# Antibody Fv variants against the BMX PH domain

The target was the PH domain of mouse cytoplasmic tyrosine-protein kinase BMX.

Target sequence: KSILEELLLKKSQQKKKMSPNNYKERLFVLTKTSLSYYEYDKMKRGSRKGSIEIKKIRCVEKVNLEEQTPVERQYPFQIVYKDGLLYVYASNEESRCQWLKALQKEIR

Starting Fv, with each chain numbered sequentially: VH: QVQLVQSGAEVKKPGASVKVSCKASGYTFTRDTAHWVRQAPGQGLEWMGRIITDIDIIKYAPRLQDRVTMTRDTSTSTVYMELSSLRSEDTAVYYCARRGANKKMYWGQGTTVTVSS VL: DVVMTQSPLSLPVTLGQPASISCKSSQSVLKIRIVGTVNWFQQRPGQSPRRLIYEKSKRASGVPDRFSGSGSGTDFTLKISRVEAEDVGVYYCMQEIYGISTFGQGTRLEIK

The two are predicted to dock like this:
Amino acid sequence: KSILEELLLKKSQQKKKMSPNNYKERLFVLTKTSLSYYEYDKMKRGSRKGSIEIKKIRCVEKVNLEEQTPVERQYPFQIVYKDGLLYVYASNEESRCQWLKALQKEIR
Amino acid sequence: QVQLVQSGAEVKKPGASVKVSCKASGYTFTRDTAHWVRQAPGQGLEWMGRIITDIDIIKYAPRLQDRVTMTRDTSTSTVYMELSSLRSEDTAVYYCARRGANKKMYWGQGTTVTVSS
Amino acid sequence: DVVMTQSPLSLPVTLGQPASISCKSSQSVLKIRIVGTVNWFQQRPGQSPRRLIYEKSKRASGVPDRFSGSGSGTDFTLKISRVEAEDVGVYYCMQEIYGISTFGQGTRLEIK
């Protein structure tokens, strides 16, 4: 069963270094076993674009990104896991705190 | 001094389309979220959608998503809302509201759209 | 769809007295914990709306400190500690969930 679900921005892999970072809106879904993110359009969950087992997450923490884009997405956090790193952008501080708290609880 | 100026009132027949503009001055909105909100006579506020202008990510209200299109022109600091297949119940005042990095939300003066046969 | 239900719909208040407006979200029907945000707006007669409260409890710039917002779960409240004549108007809550915002039906505040 889902613990949290929210439409968040995720930084995607850049193809060109001279342009602004690519961002994707994804439905993030946290369960006791995984953090997954999906395409979300027309009020429907689409294809899964990624999934991280909770046991592979090392830490979740706020980050300070001086160059914040988009401008209103000023609440970034990172998810450090065995195989990489995700930068995720919440739209408000309460949302960021709820995600950090929930993720930290589940990775213990 | 920040101002949001919307295009003028429109009278339309059922089945037509309307495109309302919202131009900012006194503040550079190259990076903002713009919302569209309408209000039918004597009624409350209805959220229509929003566009994150610097990355062109849009979300529409489900009731309207088949008929509404939001666009922007960052060079003129202008956002647009177009509503197609107009019906008499689309008669309303249409407001834009824009919020930049400073968290201040600014509202346009409203645009009256009247749909009548 | 999420429905935001405001009460009362009409609120006559004596000048200088407190006022309280409630807003309840139907998001509980979604069966999962959903993260969202709540805003409060004021619309004075003949004017465009303005935002009073964002992120549930933060006052927008230029909003007097007699306005406060609070809430938890699905229940949210806007309070005015001492109503002034300029507070006449209609007040709306709005919740954003899944990128979709929904206004309550509005509360008309008037001086009796």
């Amino acid at each position: 069963k889902s613990i949290l679900e929210e439409l968040l921005l995720k930084k995607s892999q850049q193809k060109k270094k001279m342009s602004p970072n690519n961002y994707k809106e994804r439905l993030f879904v946290l369960t006791k076993t995984s953090l997954s993110y999906y395409e979300y359009d027309k009020m429907k969950r689409g294809s899964r674009k990624g999934s991280i087992e909770i046991k592979k997450i090392r830490c979740v923490e706020k980050v300070n990104l001086e160059e914040q884009t988009p401008v209103e997405r000023q609440y970034p956090f990172q998810i450090v896991y065995k195989d990489g790193l995700l930068y995720v952008y919440a739209s408000n501080e309460e949302s960021r705190c709820q995600w950090l708290k929930a993720l930290q609880k589940e990775i213990r | 001094q920040v101002q949001l100026v919307q295009s003028g009132a429109e009278v339309k027949k059922p089945g037509a389309s309307v495109k309302v503009s919202c131009k900012a001055s006194g503040y550079t909105f190259t990076r903002d979220t713009a919302h569209w909100v309408r209000q039918a006579p004597g009624q409350g506020l209805e959220w229509m959608g929003r566009i994150i202008t610097d990355i062109d990510i849009i979300k529409y209200a489900p009731r309207l998503q088949d008929r509404v299109t939001m666009t922007r022109d960052t060079s003129t600091s202008t956002v647009y809302m177009e509503l197609s297949s107009l019906r008499s119940e689309d008669t309303a005042v249409y407001y834009c509201a824009r919020r930049g990095a400073n968290k201040k939300m600014y509202w346009g003066q409203g645009t009256t759209v009247t749909v009548s046969s | 769809d999420v429905v935001m239900t405001q009460s009362p719909l009409s609120l006559p208040v004596t000048l200088g007295q407190p006022a309280s407006i409630s807003c309840k979200s139907s998001q509980s029907v979604l069966k999962i914990r959903i993260v969202g945000t709540v805003n409060w707006f004021q619309q004075r007669p003949g004017q465009s709306p303005r935002r009073l409260i964002y992120e549930k409890s933060k006052r927008a710039s230029g909003v007097p400190d007699r306005f406060s917002g609070s809430g938890s779960g699905t229940d949210f409240t806007l309070k005015i500690s001492r109503v002034e004549a300029e507070d006449v108007g209609v007040y709306y809550c709005m919740q954003e969930i899944y990128g979709i915002s929904t206004f309550g039906q509005g509360t008309r505040l008037e001086i009796k």

All structures and outcomes described here were computed predictions, and the effect of each replacement was inferred from a model rather than measured.

Design 1. The heavy T33S variant was predicted to bind about as well as the starting Fv, which remained the template. In CDR-H1, threonine had rested against target E72 and formed a hydrogen bond with it, and serine did both as well. Serine keeps the hydroxyl and lacks only a methyl group, so that methyl appeared to add little in this background.

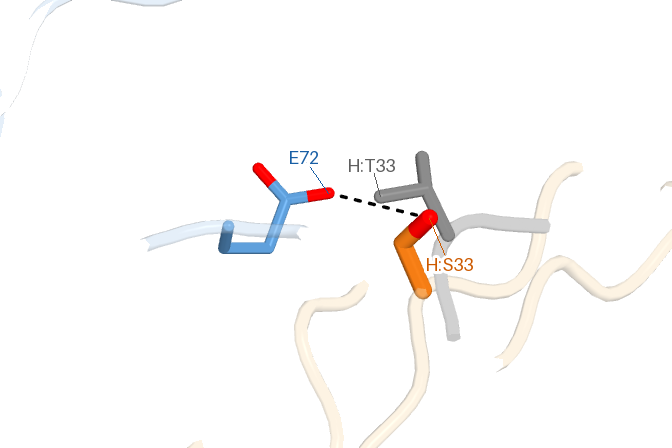
Heavy T33S beside target E72, with the old side chain in gray, the new one in orange and the target in blue. Each close-up shows one of several predicted models, with close polar atoms joined by dashes; some don't hold up in repeat predictions, and the text doesn't count them.

Design 2. Light V35I, in CDR-L1, favored binding in the prediction. Valine had lain against target E6, S95 and Q98. Isoleucine kept E6 and Q98, exchanged S95 for L4 and W99, and formed a backbone-to-backbone hydrogen bond with target E5. Elsewhere, heavy Q65 gained a hydrogen bond to target D41. The extra carbon probably let the side chain reach the hydrophobic leucine and tryptophan, settling the loop against the target strand. This design became the template.

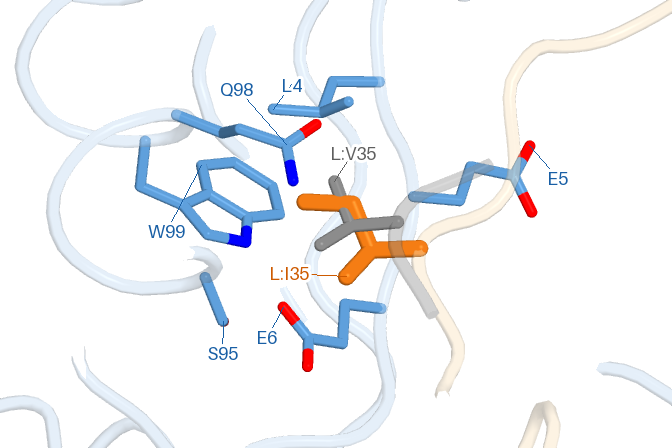
Light V35I among target L4, E5, E6, S95, Q98 and W99.

Design 3. With heavy R50T/G100Y and light I35Y, the modelled hold on the target loosened greatly, and the template was kept. The Fv could not be placed reliably, so only the old contacts offered clues. Heavy R50 had formed a salt bridge with target E25, heavy G100 had grazed target V71, and light I35 had fitted against target L4, E6, Q98 and W99. Losing the charge or crowding the site with either tyrosine could have been responsible.

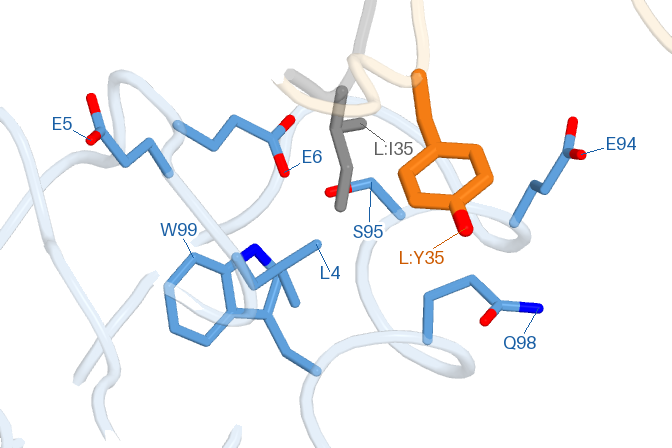
Light I35Y with target L4, E5, E6, E94, S95, Q98 and W99.

Design 4. For heavy R50K/I52G/I57L, predicted binding moved sharply downward from the template, and the replacements were dropped. No dependable pose emerged. Within CDR-H2, R50 had paired with target E25, I52 had brushed E25 and P70, and I57 had covered Y23 and E25. Lysine preserves charge and leucine preserves hydrophobicity, but both alter shape, while glycine removes a side chain and frees the backbone. Together they may have disturbed the fit of the loop.

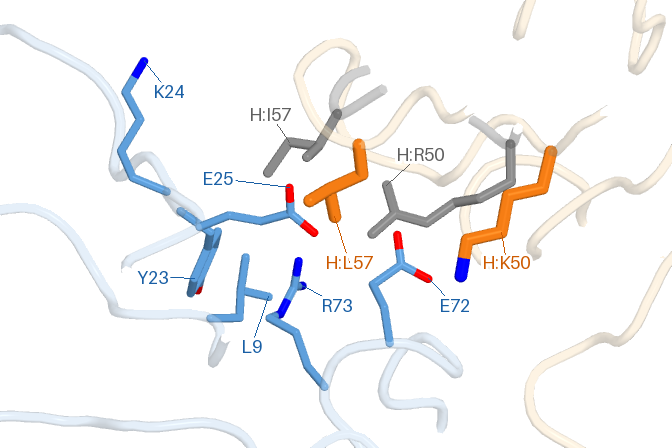
Heavy R50K/I57L with target L9, Y23, K24, E25, E72 and R73.

Design 5. The light I32F variant was expected to bind less tightly than the template and was set aside. Both side chains lay against target E5, so the larger ring found no new partner. Neighboring light R33 lost its contact with target L4, although heavy R99 reached target V71 and light E55 gained a hydrogen bond to target Y75. One reading was that extra bulk here disturbed the seating of CDR-L1.

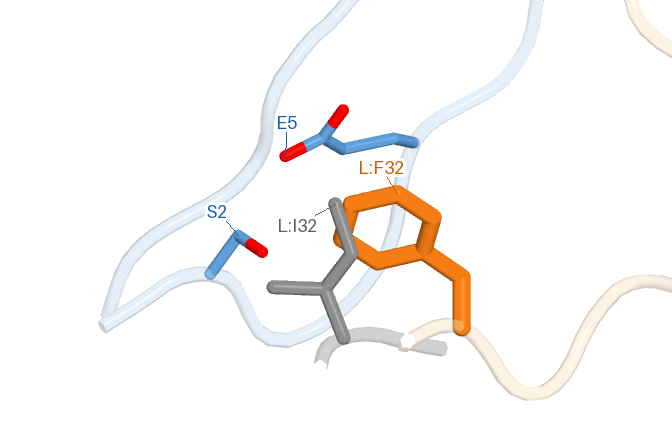
Light I32F near target S2 and E5.

Design 6. Heavy I57Y with light I35N/E55N strongly disfavored predicted binding, so the template stood. The resulting pose was too uncertain to interpret. Previously, heavy I57 had met target Y23 and E25, light E55 had met target N92, and light I35 had occupied the patch around target L4 and W99. A polar asparagine seemed poorly suited to that hydrophobic patch, but its effect could not be separated from those of the other replacements.

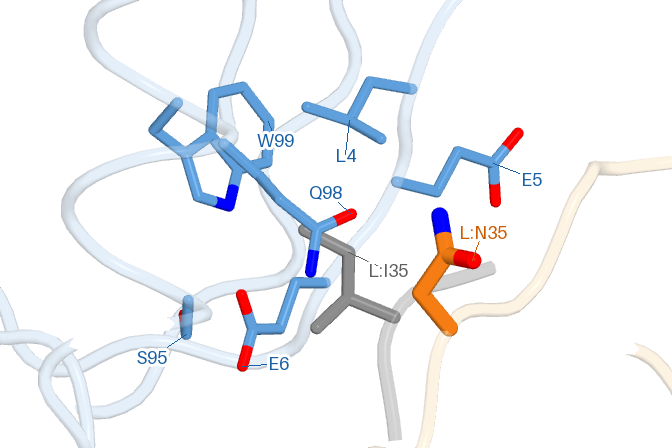
Light I35N, superimposed on the template's pose, with target L4, E5, E6, S95, Q98 and W99.

Design 7. With heavy R50H/I57N/K103W, the computed hold became far looser, and none of the replacements was retained. The model gave no trustworthy arrangement of the complex. Histidine, shorter than arginine and mostly neutral, was unlikely to preserve the salt bridge from heavy R50 to target E25. Asparagine removed a hydrophobic side chain from beside target Y23 and E25, and tryptophan added bulk where lysine had only skimmed target Y75. Any of these could have contributed.

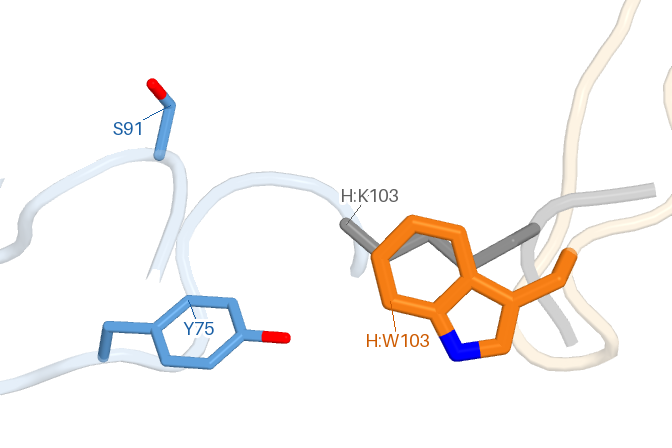
Heavy K103W, overlaid on the template's pose, near target Y75 and S91.

Design 8. For heavy I52E/R99H with light T37Y, the predicted direction of binding was downward, leaving the template in place. Heavy I52 had made only glancing contacts. Glutamate there lay against target E72 and formed a salt bridge with target R73, but it also sat near the like charge of target E25, whose bridge to heavy R50 disappeared. Heavy H99 offered target E72 a hydrogen bond in place of a salt bridge, and light Y37 made fuller contact with target N92 than threonine had. Disruption around E25 was a plausible cause, though no design isolated it.

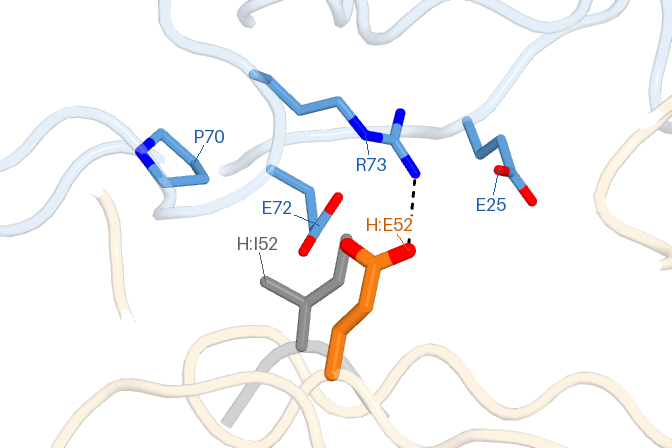
Heavy I52E among target E25, P70, E72 and R73.

Design 9. The variant combining heavy D32I with light R33F/G99I was predicted to bind far less tightly than the template and was discarded. Its placement was unreliable. Of the old residues, light R33 had been the most engaged, touching target L4 and hydrogen bonding to target Q98 and the backbone of E5. Heavy D32 had had no consistent partner, and light G99 had scarcely reached target L7. Phenylalanine cannot supply arginine's side-chain hydrogen bonds, but either isoleucine might also have distorted its loop.

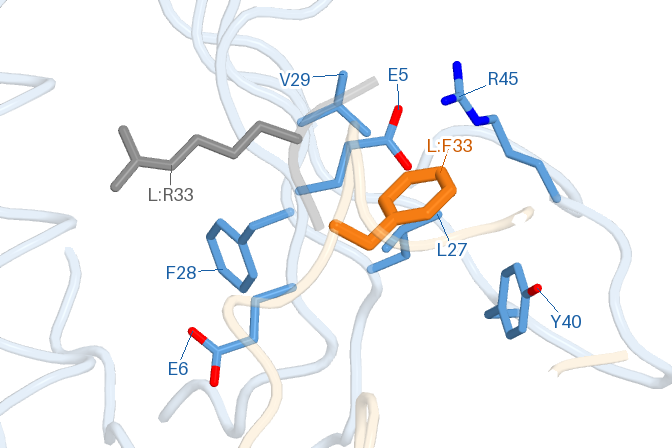
Light R33F, superimposed on the template's pose, with target E5, E6, L27, F28, V29, Y40 and R45.

Design 10. Heavy T33S, now on the template carrying light I35, disfavored modelled binding and was not kept. Threonine had simply rested against target E72 here, and serine kept that contact while adding a hydrogen bond, so the local changes did not explain the decline. Farther away, light T37 and Y98 gained contacts with target N92 and E6, respectively, while light I35 lost its backbone hydrogen bond with target E5. The comparison with design 1 suggested that even a small replacement could depend on its background.

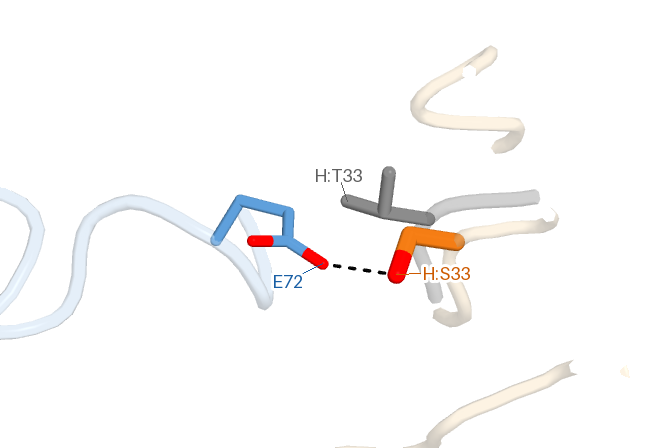
Heavy T33S next to target E72.

Design 11. With light I34H, the predicted hold loosened markedly, and the template stayed as it was. Neither side chain did more than graze target E5. However, both flanking residues lost contacts: light R33 left target L4, and light I35 lost its backbone bond with E5. Heavy Q65 also lost its hydrogen bond to target D41. Light I34 may therefore have supported the shape of CDR-L1, positioning its neighbors while making little contact itself.

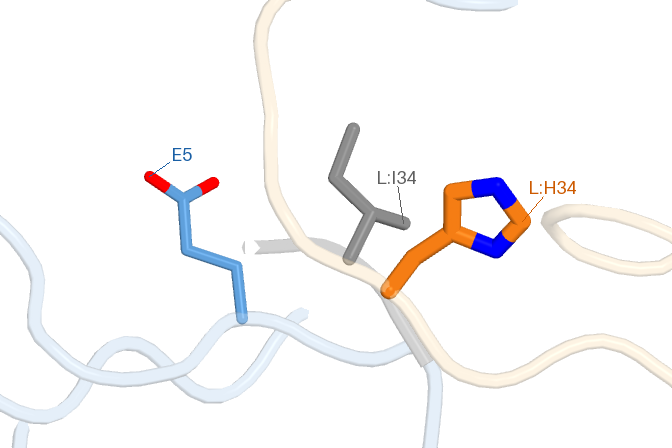
Light I34H near target E5.

Design 12. Light G99F, in CDR-L3, sent predicted binding downward and was not carried forward. Glycine had hardly touched target L7, whereas phenylalanine lay against target L7, L8 and E25. Some contacts appeared elsewhere too, but heavy I55 lost target L9, heavy Q65 lost its bond to target D41, and light R33 lost target L4. Accommodating the ring may have cost more across the interface than it gained locally.

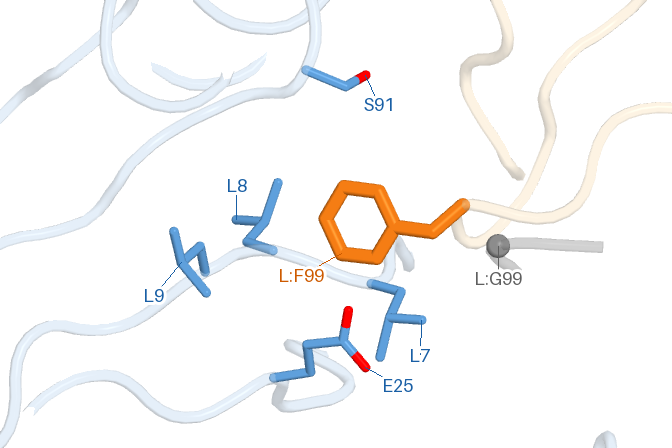
Light G99F with target L7, L8, L9, E25 and S91.

Design 13. The variant combining heavy I55F with light I32G/Y98F was expected to bind more tightly than the template, and it took over that role. Heavy F55 kept isoleucine's contacts with target Y23 and P70 but gave up L9. Light G32 left target E5 and only brushed I3. Light F98 lost tyrosine's hydrogen bond to target E5, yet lay against E5 and E6 while retaining L27 and Y40. No single replacement could be credited, but neither the light 32 side chain nor the light 98 hydroxyl appeared essential in this combination.

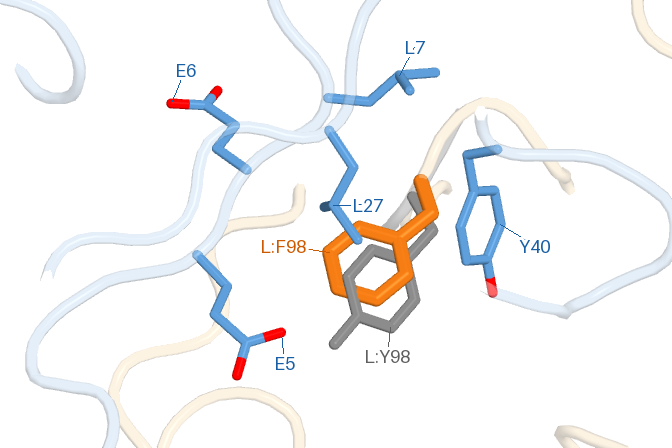
Light Y98F among target E5, E6, L7, L27 and Y40.

Design 14. Heavy R99I, in CDR-H3, favored computed binding and was carried into the template. Arginine had both lain against target E72 and formed a salt bridge with it. Isoleucine kept the contact without the charge, and heavy F55 additionally reached target T69. A salt bridge must repay the cost of stripping water from charged groups and ordering a long side chain, so a compact hydrophobic residue may have filled this space more cheaply.

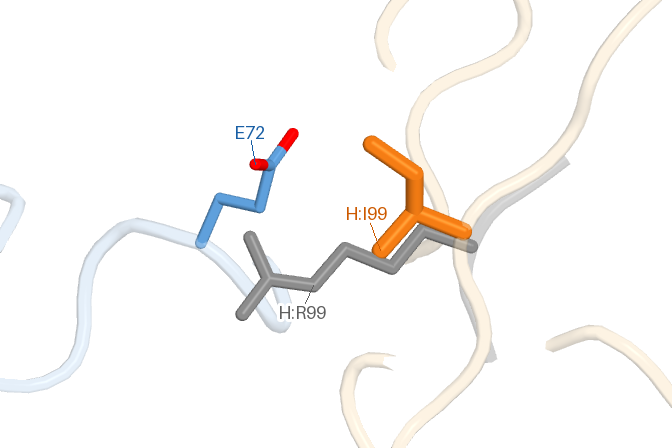
Heavy R99I beside target E72.

Design 15. With heavy R31Q/R50G/F55S, the modelled hold loosened greatly, and the template was retained. Heavy R31 had run along the target loop from Q68 to V71, hydrogen bonding to Q68 and the backbones of T69 and V71, whereas glutamine only skimmed it. Heavy G50 lost the salt bridge to target E25, and heavy S55 kept none of the ring's contacts with target Y23, T69 and P70. The pose shifted, probably because several supports had been removed at once, and their individual contributions remained unresolved.

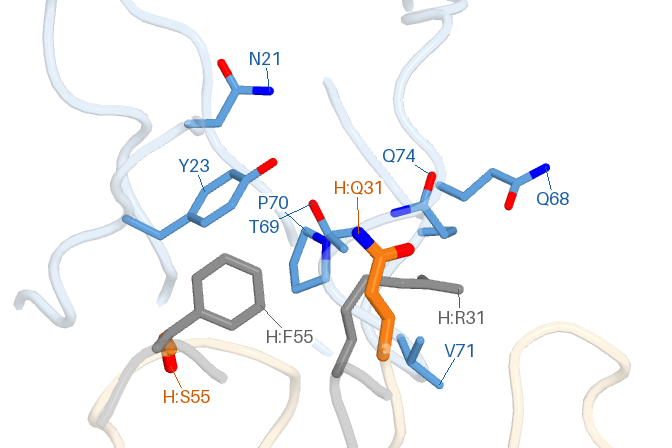
Heavy R31Q/F55S with target N21, Y23, Q68, T69, P70, V71 and Q74.

Design 16. For light I35S, predicted binding moved downward, so the template kept isoleucine. That residue had contacted target L4, E6, Q98 and W99 and paired its backbone with E5, while serine merely grazed Q98. Heavy R31 also lost its hydrogen bonds to target Q68 and T69. New polar contacts, from light E55 to target Y75 and light K56 to target E94, apparently did not compensate. As in design 2, the site seemed to reward a hydrophobic side chain long enough to reach L4 and W99.

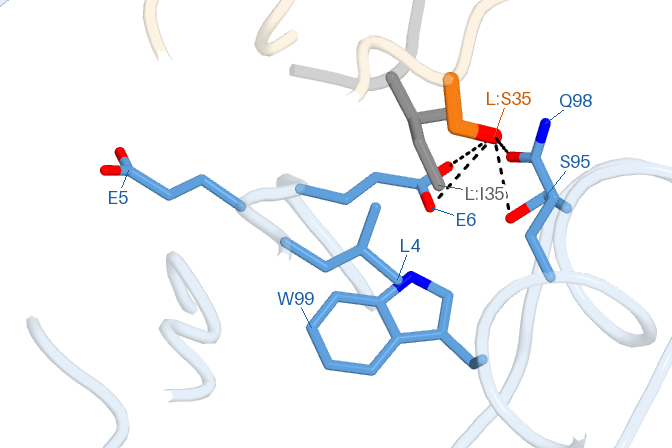
Light I35S among target L4, E5, E6, S95, Q98 and W99.

Design 17. The heavy G100L variant was predicted to bind far less tightly than the template and was dropped. Leucine, like glycine, made only marginal contact with target V71. Meanwhile, heavy R31 lost its contacts with target T69 and P70, including the hydrogen bond to the T69 backbone. Glycine may have allowed a CDR-H3 conformation or a close approach that leucine could not, with the cost appearing in CDR-H1.

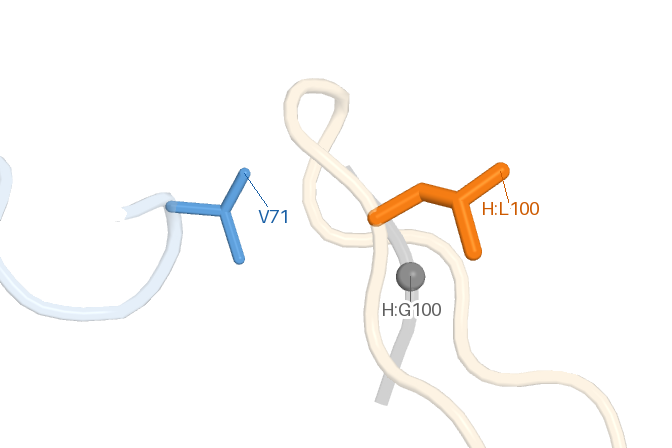
Heavy G100L near target V71.

Design 18. Light F98Q, in CDR-L3, strongly disfavored predicted binding, and the template was unchanged. Phenylalanine had spanned target E5, E6, L27 and Y40. Glutamine touched only Y40, though it added a hydrogen bond there. Heavy T33 and Q65 also lost their hydrogen bonds to target E72 and D41. Since both tyrosine and phenylalanine had covered L27 and Y40, the broad aromatic surface was probably what this position needed.

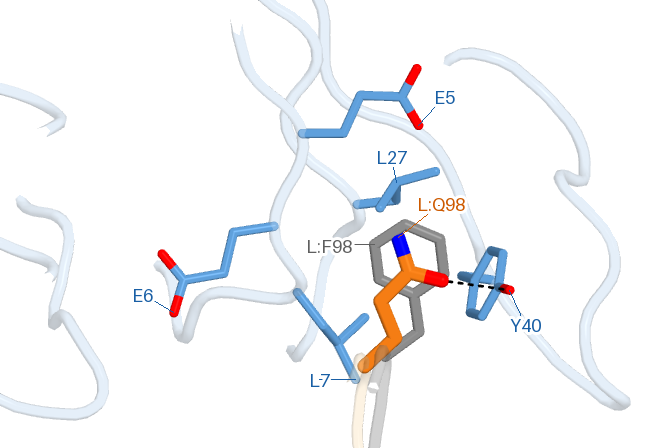
Light F98Q among target E5, E6, L7, L27 and Y40.

The best design overall was design 14, which carried heavy I55F/R99I and light I32G/V35I/Y98F. It was predicted to bind far better than the starting Fv, and its interface was modelled with confidence.

Final sequence: VH: QVQLVQSGAEVKKPGASVKVSCKASGYTFTRDTAHWVRQAPGQGLEWMGRIITDFDIIKYAPRLQDRVTMTRDTSTSTVYMELSSLRSEDTAVYYCARIGANKKMYWGQGTTVTVSS VL: DVVMTQSPLSLPVTLGQPASISCKSSQSVLKGRIIGTVNWFQQRPGQSPRRLIYEKSKRASGVPDRFSGSGSGTDFTLKISRVEAEDVGVYYCMQEIFGISTFGQGTRLEIK

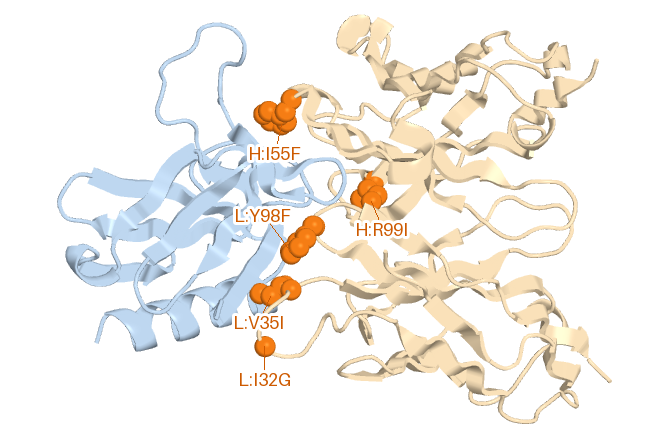
The whole final complex, with the target in pale blue, the Fv in pale orange and the side chains that differ from the start as orange spheres.

Against this target, the predictions most clearly favored three features, each supported by a single replacement: isoleucine at light 35 against target L4 and W99, an aromatic ring at light 98 over target L27 and Y40, and isoleucine rather than arginine at heavy 99 beside target E72. The favored interface also paired the backbones of light R33 and I35 with target E5, laid heavy R31 along target Q68 to V71, and set heavy F55 against target Y23, T69 and P70. Positive charges at heavy 50 and 59 met target E25, and the hydroxyl of heavy T33 met E72. The case for heavy 31, 50 and 55 and light 33 rested on contacts and combined replacements, and that for heavy 59 on contacts alone.

The predictions disfavored serine at light 35, glutamine at light 98, histidine at light 34, and added bulk at light 32, light 99 or heavy 100. Less certainly, they argued against removing positive charge or adding negative charge near target E25. Residues with little direct contact were not necessarily free to change, and a new contact often failed to help when established ones were lost elsewhere.